The target is a DUF3958 family protein from Streptococcus plurextorum, and the sequence used here may represent just one domain of it.

Target sequence: MTNQNVTSLEQSLKSKEEGLRRAKERLQVMQDDYEEVSRKSQRFLREVSEMMMGSEDSFYFQDLADQDQETSRKVHRYFQEAEEELNQSMKRLEGEKENLASLKQKQEEDSYGR

Starting binder, a 72-residue minibinder: MKEKEEESDEEMEKIIKGFKGKDKAVDEILEKIKKAPDPEERKKQVKKFQDLNKKFDELFEEFAEESRRRRR

Predicted structure:
């Protein structure tokens, strides 16, 4: 292993780490944006239900509310899965960084022990 | 690798625009319901909300499936 190969690997790992950090931040922003839309949708359904109380259509509005909650569960499940996968990728990256540290130590030992 | 990240960013931006578009549309629909002169106009606006939810669900499901496929 030359210094050039170790430096190239180190730069690659730093790039990967930055990419994963940015992906996690963007995922959190998406989740926050969806939560805001979800709260508005739920408020909408409550306000409309109150305006239409006693109407023949009350079952229809309940069905819409149930559909909206099912959508919310699907979106939350997606975000949970995506975050767990990012966390697993960060764990794998930590292992790669430990391998890099071992390569650096071996390189120094080889240089010293000539 | 750079092209892959740019495609992912574009898909995420499209979904974020979809969230913001839905957010604005819900506000507009609610205001029209509050101003509606009769129950039939209110029903019309509630139907618009249902259609909006359907389109968003389809868009998000396609996005989520494609996103899962890429991560595997």
């Amino acid at each position: 292993m030359t210094n050039q190969n170790v430096t190239s690997l180190e730069q690659s790992l730093k790039s990967k780490e930055e990419g994963l950090r940015r992906a996690k931040e963007r995922l959190q922003v998406m989740q926050d944006d969806y939560e805001e839309v979800s709260r508005k949708s739920q408020r909408f359904l409550r306000e409309v239900s109150e305006m239409m109380m006693g109407s023949e259509d009350s079952f229809y509005f309940q069905d819409l509310a149930d559909q909206d909650q099912e959508t919310s569960r699907k979106v939350h499940r997606y975000f949970q899965e995506a975050e767990e996968e990012l966390n697993q990728s960060m764990k794998r990256l930590e292992g790669e960084k430990e391998n890099l540290a071992s390569l650096k130590q071996k390189q120094e030992e080889d240089s010293y022990g000539r | 690798m750079k092209e892959k990240e740019e495609e992912s960013d574009e898909e995420m931006e499209k979904i974020i625009k979809g969230f913001k578009g839905k957010d604005k549309a819900v506000d507009e629909i609610l205001e029209k319901i509050k101003k509606a002169p009769d129950p039939e106009e209110r029903k019309k606006q509630v139907k618009k909300f249902q259609d909006l939810n359907k389109k968003f669900d389809e868009l998000f499901e396609e996005f989520a499936e494609e996103s899962r496929r890429r991560r595997r």

The site is helical. The binder's first helix runs along the target from Arg26 to Met51, while its second extends from target Asp57 and Phe61 toward Tyr78 and Glu81. All structures and binding effects described here are computed, not measured. Each round applies one or two swaps to the incumbent, the best binder so far, and is judged against it.

## Round 1: Phe49Val

Phe49Val is predicted to destabilize binding. The original ring, on the second helix, rests against target Ser41, Phe44 and Leu45, whereas the variant yields no reliable model of the complex. Valine is probably too short to fill this largely hydrophobic space.

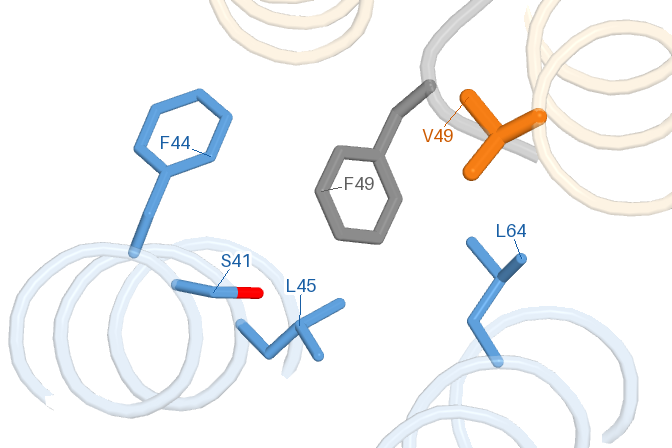
Phe49Val beside target Ser41, Phe44, Leu45 and Leu64, with the old side chain gray, the new one orange and target residues blue. These views use one predicted model apiece and draw its polar contacts as dashes; the discussion ignores those that don't recur across predictions.

## Round 2: Asp9Gln+Phe60Tyr

What Asp9Gln+Phe60Tyr produces is weaker predicted binding. Binder Asp9 originally forms a salt bridge with target Arg26, and binder Phe60 lies on target Val75 and Tyr78. The variant cannot be placed with confidence. Either the lost charge or a hydroxyl added in nonpolar surroundings could be responsible.

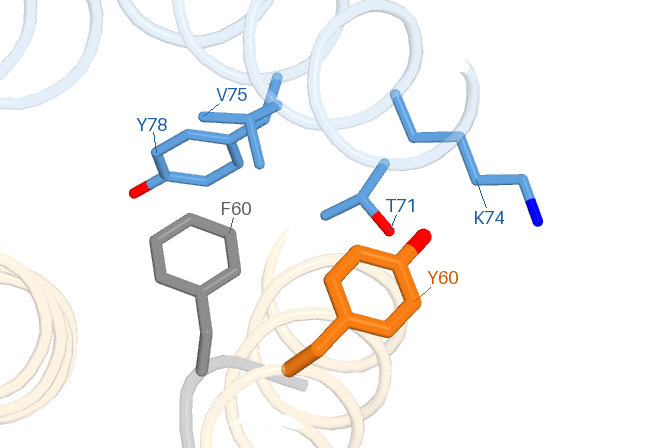
Phe60Tyr near target Thr71, Lys74, Val75 and Tyr78.

## Round 3: Ile29His+Gln50Trp

With Ile29His+Gln50Trp, predicted binding stays put. Histidine keeps the isoleucine's contact with target Phe44. Tryptophan gives up the glutamine's hydrogen bond to target Tyr60, retains Leu64 and reaches Gln67 and Asp68. Gains and losses may cancel, and the starting design remains the incumbent.

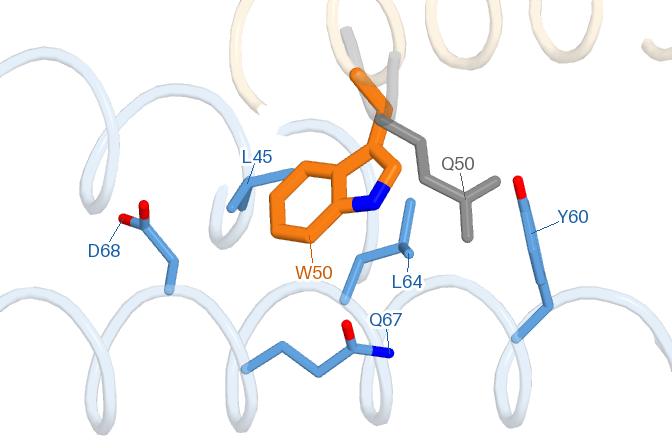
Gln50Trp among target Leu45, Tyr60, Leu64, Gln67 and Asp68.

## Round 4: Lys20Arg

The binder with Lys20Arg is expected to bind far more avidly than the incumbent. On the first helix, lysine only grazes target Asp33; arginine lies against it and forms a salt bridge. The charge is unchanged, so the gain probably reflects the guanidinium group's reach and its fit to a carboxylate. This swap is carried forward.

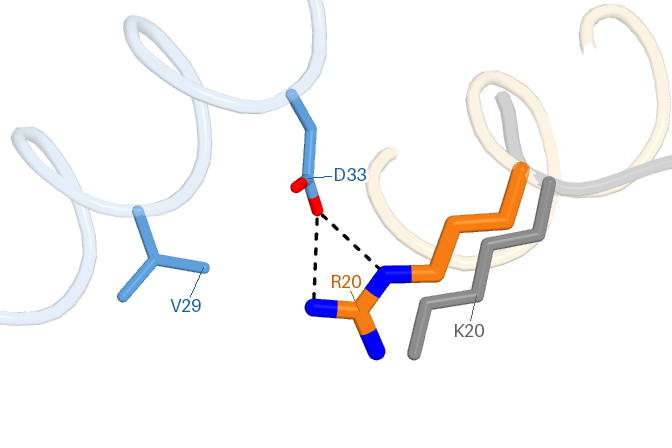
Lys20Arg beside target Val29 and Asp33.

## Round 5: Ala64Ile

Ala64Ile is neutral for predicted binding and is not kept. Alanine brushes target Tyr78, and isoleucine merely brushes both Tyr78 and Lys74. The added bulk apparently finds no pocket to fill.

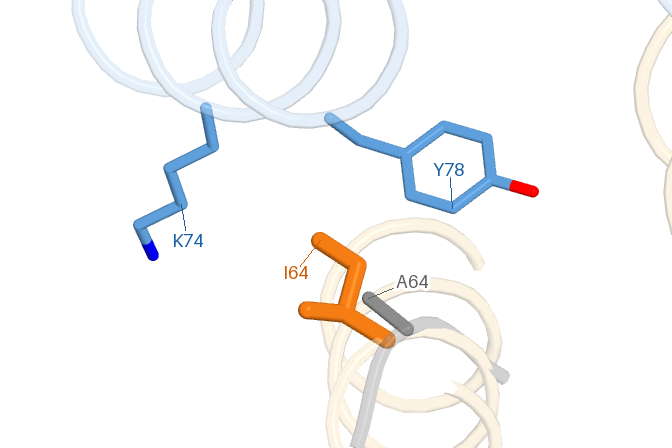
Ala64Ile near target Lys74 and Tyr78.

## Round 6: Leu30Ala

Leu30Ala produces much weaker modelled binding. Leucine presses against target Phe44, which alanine scarcely reaches. The size of the loss suggests that this ring needs a substantial side chain at position 30 to cover it.

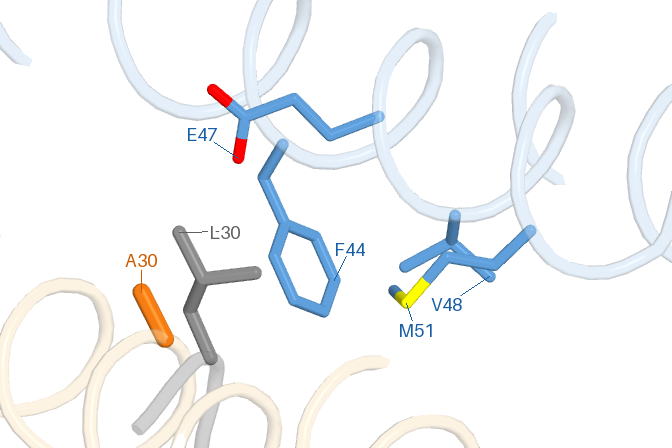
Leu30Ala opposite target Phe44, Glu47, Val48 and Met51.

## Round 7: Asp57Glu

If Asp57Glu is made, predicted binding goes down. The binder's aspartate sits against target Thr71 and hydrogen-bonds to it. Glutamate, one carbon longer, pairs with target Lys74 instead. A salt bridge between flexible side chains seems a poor exchange for the shorter, closer fit.

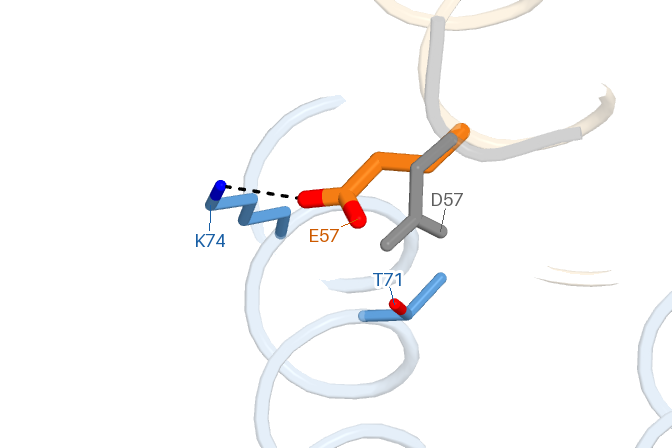
Asp57Glu beside target Thr71 and Lys74.

## Round 8: Asp23Ala

With Asp23Ala, the binder is expected to bind more avidly than the incumbent. Aspartate forms a salt bridge with target Lys40 but also lies close to the like-charged target Glu36. Alanine loses both interactions while still touching target Val37 and Lys40, and elsewhere binder Lys34 pairs with target Glu47. Relief of repulsion plausibly outweighs the lost bridge. The swap joins the incumbent.

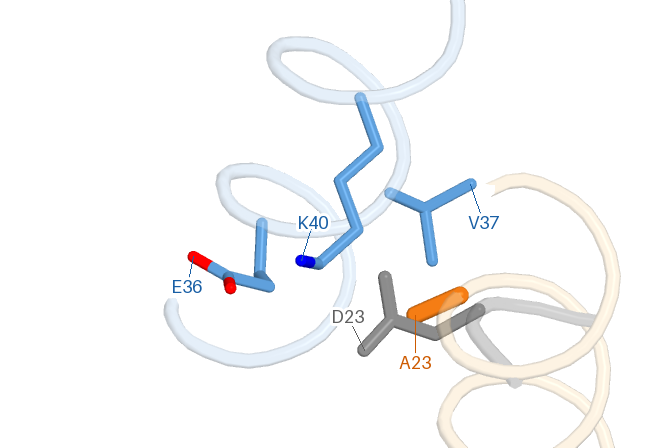
Asp23Ala among target Glu36, Val37 and Lys40.

## Round 9: Met12Tyr+Val26Ile

Met12Tyr+Val26Ile is predicted to stabilize binding. Tyrosine keeps the methionine's contact with target Arg26 but leaves Met30. Isoleucine adds target Ser41 to the valine's contacts with Lys40 and Phe44. Fuller packing at position 26 or a ring against the arginine could each help, and the round cannot separate them. Both are retained.

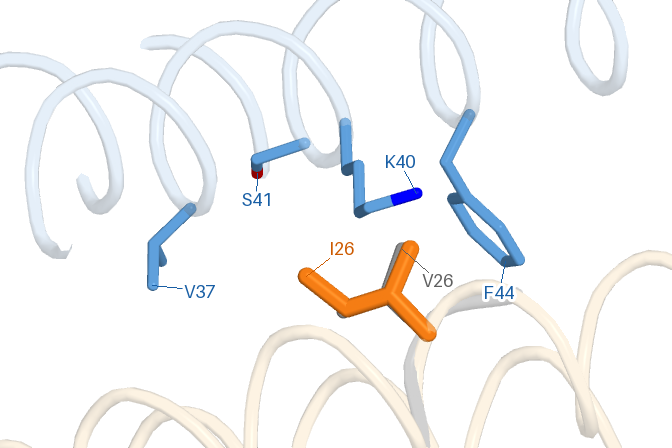
Val26Ile beside target Val37, Lys40, Ser41 and Phe44.

## Round 10: Lys4Tyr+Arg68Phe

The result of Lys4Tyr+Arg68Phe is essentially unaltered predicted binding. In the binder's opening loop, lysine skims target Glu85 and Ser89, whereas tyrosine settles on target Ala23, Ala82, Glu85 and Leu86 and makes a backbone hydrogen bond with Ser89. Phenylalanine forfeits the arginine's salt bridge to target Glu81. The effects may offset each other, and neither swap is kept.

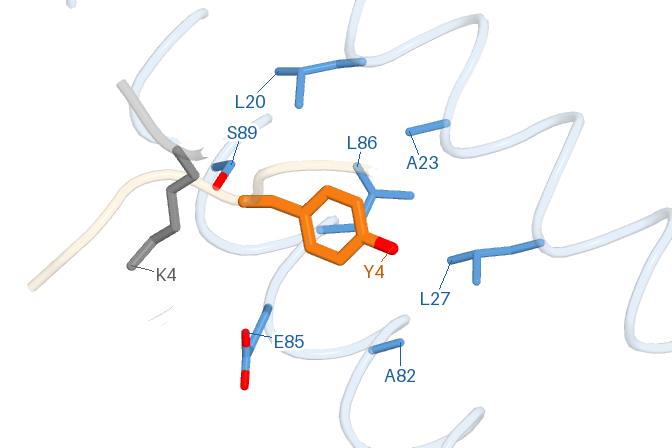
Lys4Tyr near target Ala23, Ala82, Glu85, Leu86 and Ser89, with the old binder laid onto the new pose.

## Round 11: Asp27Phe

When Asp27Phe is introduced, predicted binding falls steeply. Aspartate lies against target Lys40 in a salt bridge, and the variant gives no dependable pose. With binder Asp23 already replaced, the swap removes that lysine's remaining acidic partner, although the ring's bulk may also interfere.

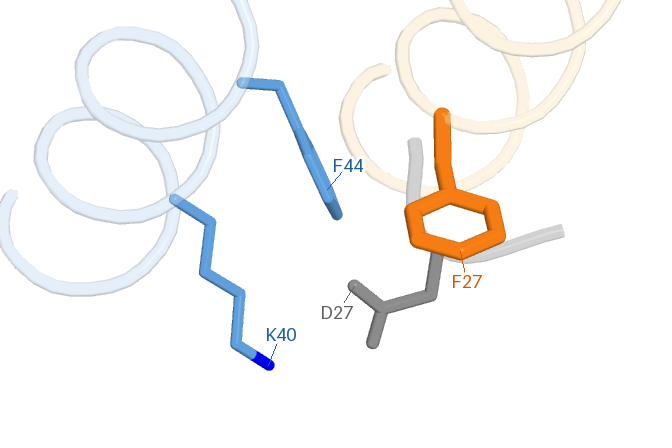
Asp27Phe next to target Lys40 and Phe44.

## Round 12: Ala23Ser

The Ala23Ser binder is expected to bind about as avidly as the incumbent. Alanine rests on target Lys40, while serine hydrogen-bonds to both Lys40 and Glu36. These bonds may do little more than replace bonds to water. Either small, uncharged residue appears to suit, and alanine stays.

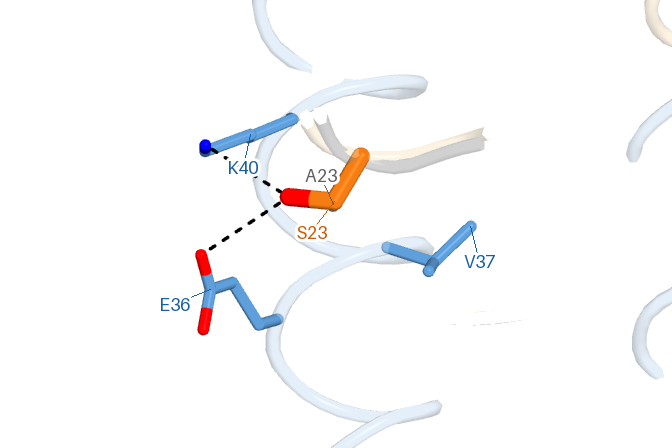
Ala23Ser among target Glu36, Val37 and Lys40.

## Round 13: Arg68Lys

The computed verdict on Arg68Lys is neutral for binding. Both residues form a salt bridge with target Glu81, so unlike position 20, this position shows no preference between them. Arginine remains.

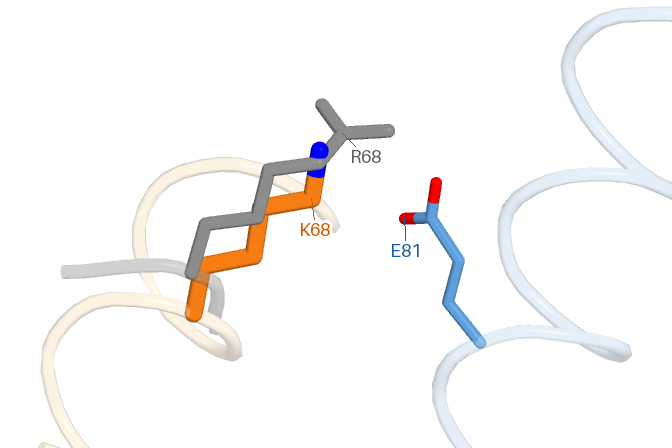
Arg68Lys facing target Glu81.

## Round 14: Ile33Thr

What Ile33Thr yields is much the same predicted binding. Isoleucine touches target Phe44, Val48 and Met51, while threonine keeps only Val48. The contacts do not explain why this costs so little. The incumbent stands.

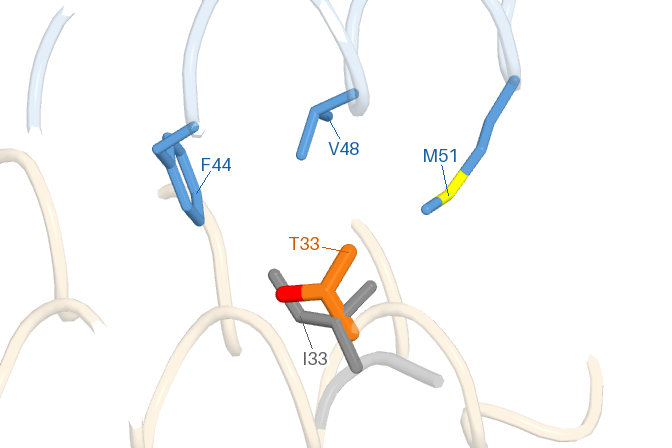
Ile33Thr near target Phe44, Val48 and Met51.

## Round 15: Leu30Tyr

If Leu30Tyr is made, modelled binding holds steady. Tyrosine preserves the leucine's contacts with target Phe44 and Glu47, adds Val48 and Met51, and hydrogen-bonds to Glu47, but binder Lys34 loses its bridge to that glutamate. Taken with the alanine result, this suggests that covering Phe44 matters and further bulk adds little. Leucine stays.

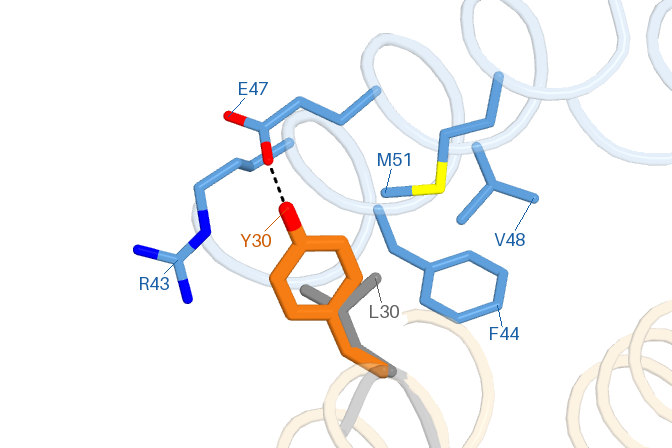
Leu30Tyr among target Arg43, Phe44, Glu47, Val48 and Met51.

## Round 16: Lys43Val

With Lys43Val, the binder is predicted to bind as avidly as the incumbent. Both side chains make only glancing contact with target Met52 and Asp57, so the position appears peripheral. The swap is not adopted.

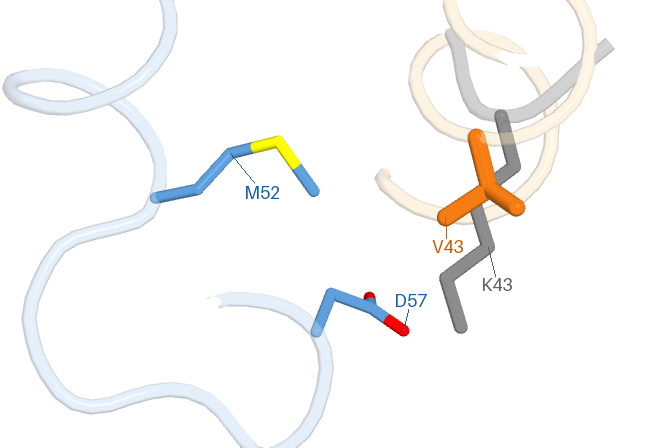
Lys43Val near target Met52 and Asp57.

## Round 17: Lys4Asn

Lys4Asn is computed to be neutral for binding and is set aside. The lysine's faint contact with target Glu85 and Ser89 gives way to no persistent contact, suggesting that it contributes little.

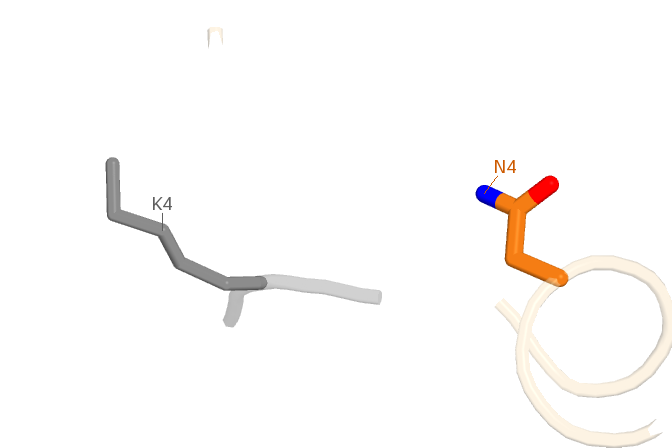
Lys4Asn, with the old binder laid onto the new pose and no target residue close enough to draw.

## Round 18: Glu3Gln+Lys47Met

Glu3Gln+Lys47Met leaves predicted binding essentially unaltered. Glutamine loses the glutamate's marginal contact with target Lys16, and methionine, like lysine, only skirts target Tyr60. Neither position seems engaged enough to matter, and neither swap is kept.

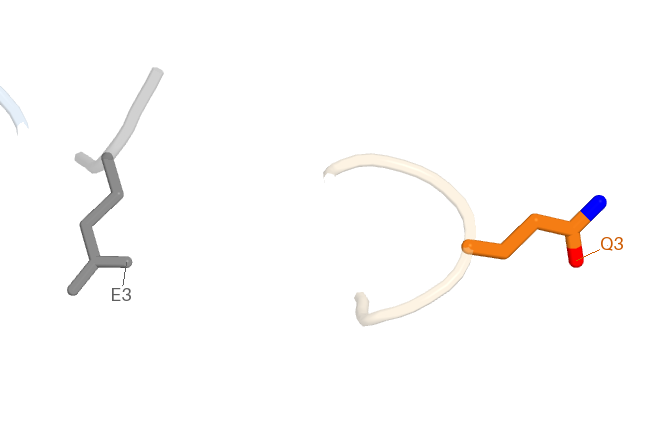
Glu3Gln, with the old binder laid onto the new pose and no target residue within drawing range.

## Round 19: Lys4Asn+Phe19Leu

With Lys4Asn+Phe19Leu, expected binding stays level. Asparagine again makes no lasting contact. Leucine keeps the phenylalanine's contacts with target Asp33 and Tyr34 but loses Met30, which binder Tyr12 and Ile15 now touch, perhaps in compensation. The incumbent is unchanged.

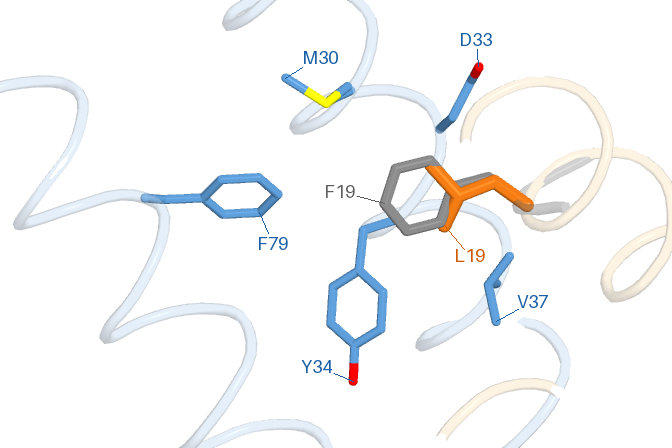
Phe19Leu among target Met30, Asp33, Tyr34, Val37 and Phe79.

## What the target wants

The best design is the one from round 9. It carries Met12Tyr+Lys20Arg+Asp23Ala+Val26Ile and is predicted to bind far better than the starting binder, with a confidently modelled interface.

Final sequence: MKEKEEESDEEYEKIIKGFRGKAKAIDEILEKIKKAPDPEERKKQVKKFQDLNKKFDELFEEFAEESRRRRR

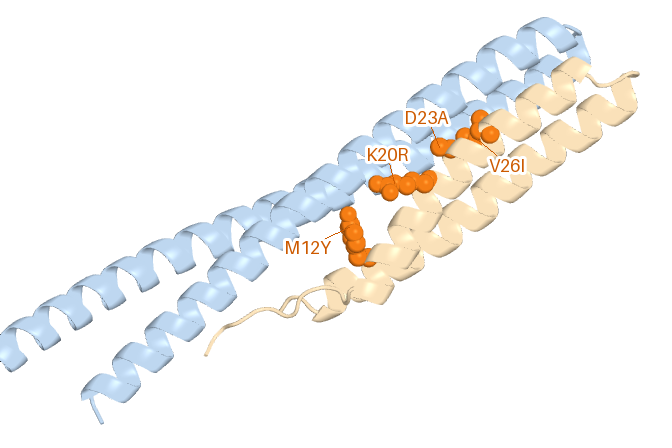
The whole final complex, with the target pale blue, the binder pale orange and side chains that differ from the start as orange spheres.

The predictions favor generous hydrophobic cover around target Phe44, with phenylalanine at binder position 49 and leucine or tyrosine at 30. Isoleucine at 26 and tyrosine at 12 are favored as a pair. Binder Phe60 lies on target Val75 and Tyr78, and binder Asp9 pairs with target Arg26; changing both is unfavorable, though their separate contributions are unknown.

Among polar positions, the predictions favor arginine at 20 for target Asp33, aspartate at 27 for target Lys40, and aspartate at 57 for target Thr71. Position 23, beside target Glu36, does best small and uncharged, while binder positions 4, 33, 43, 64 and 68 tolerate the swaps tried. The changes to avoid, on these predictions, are a small side chain at 30 or 49, aspartate at 23, a bulky ring at 27 and a longer acid at 57.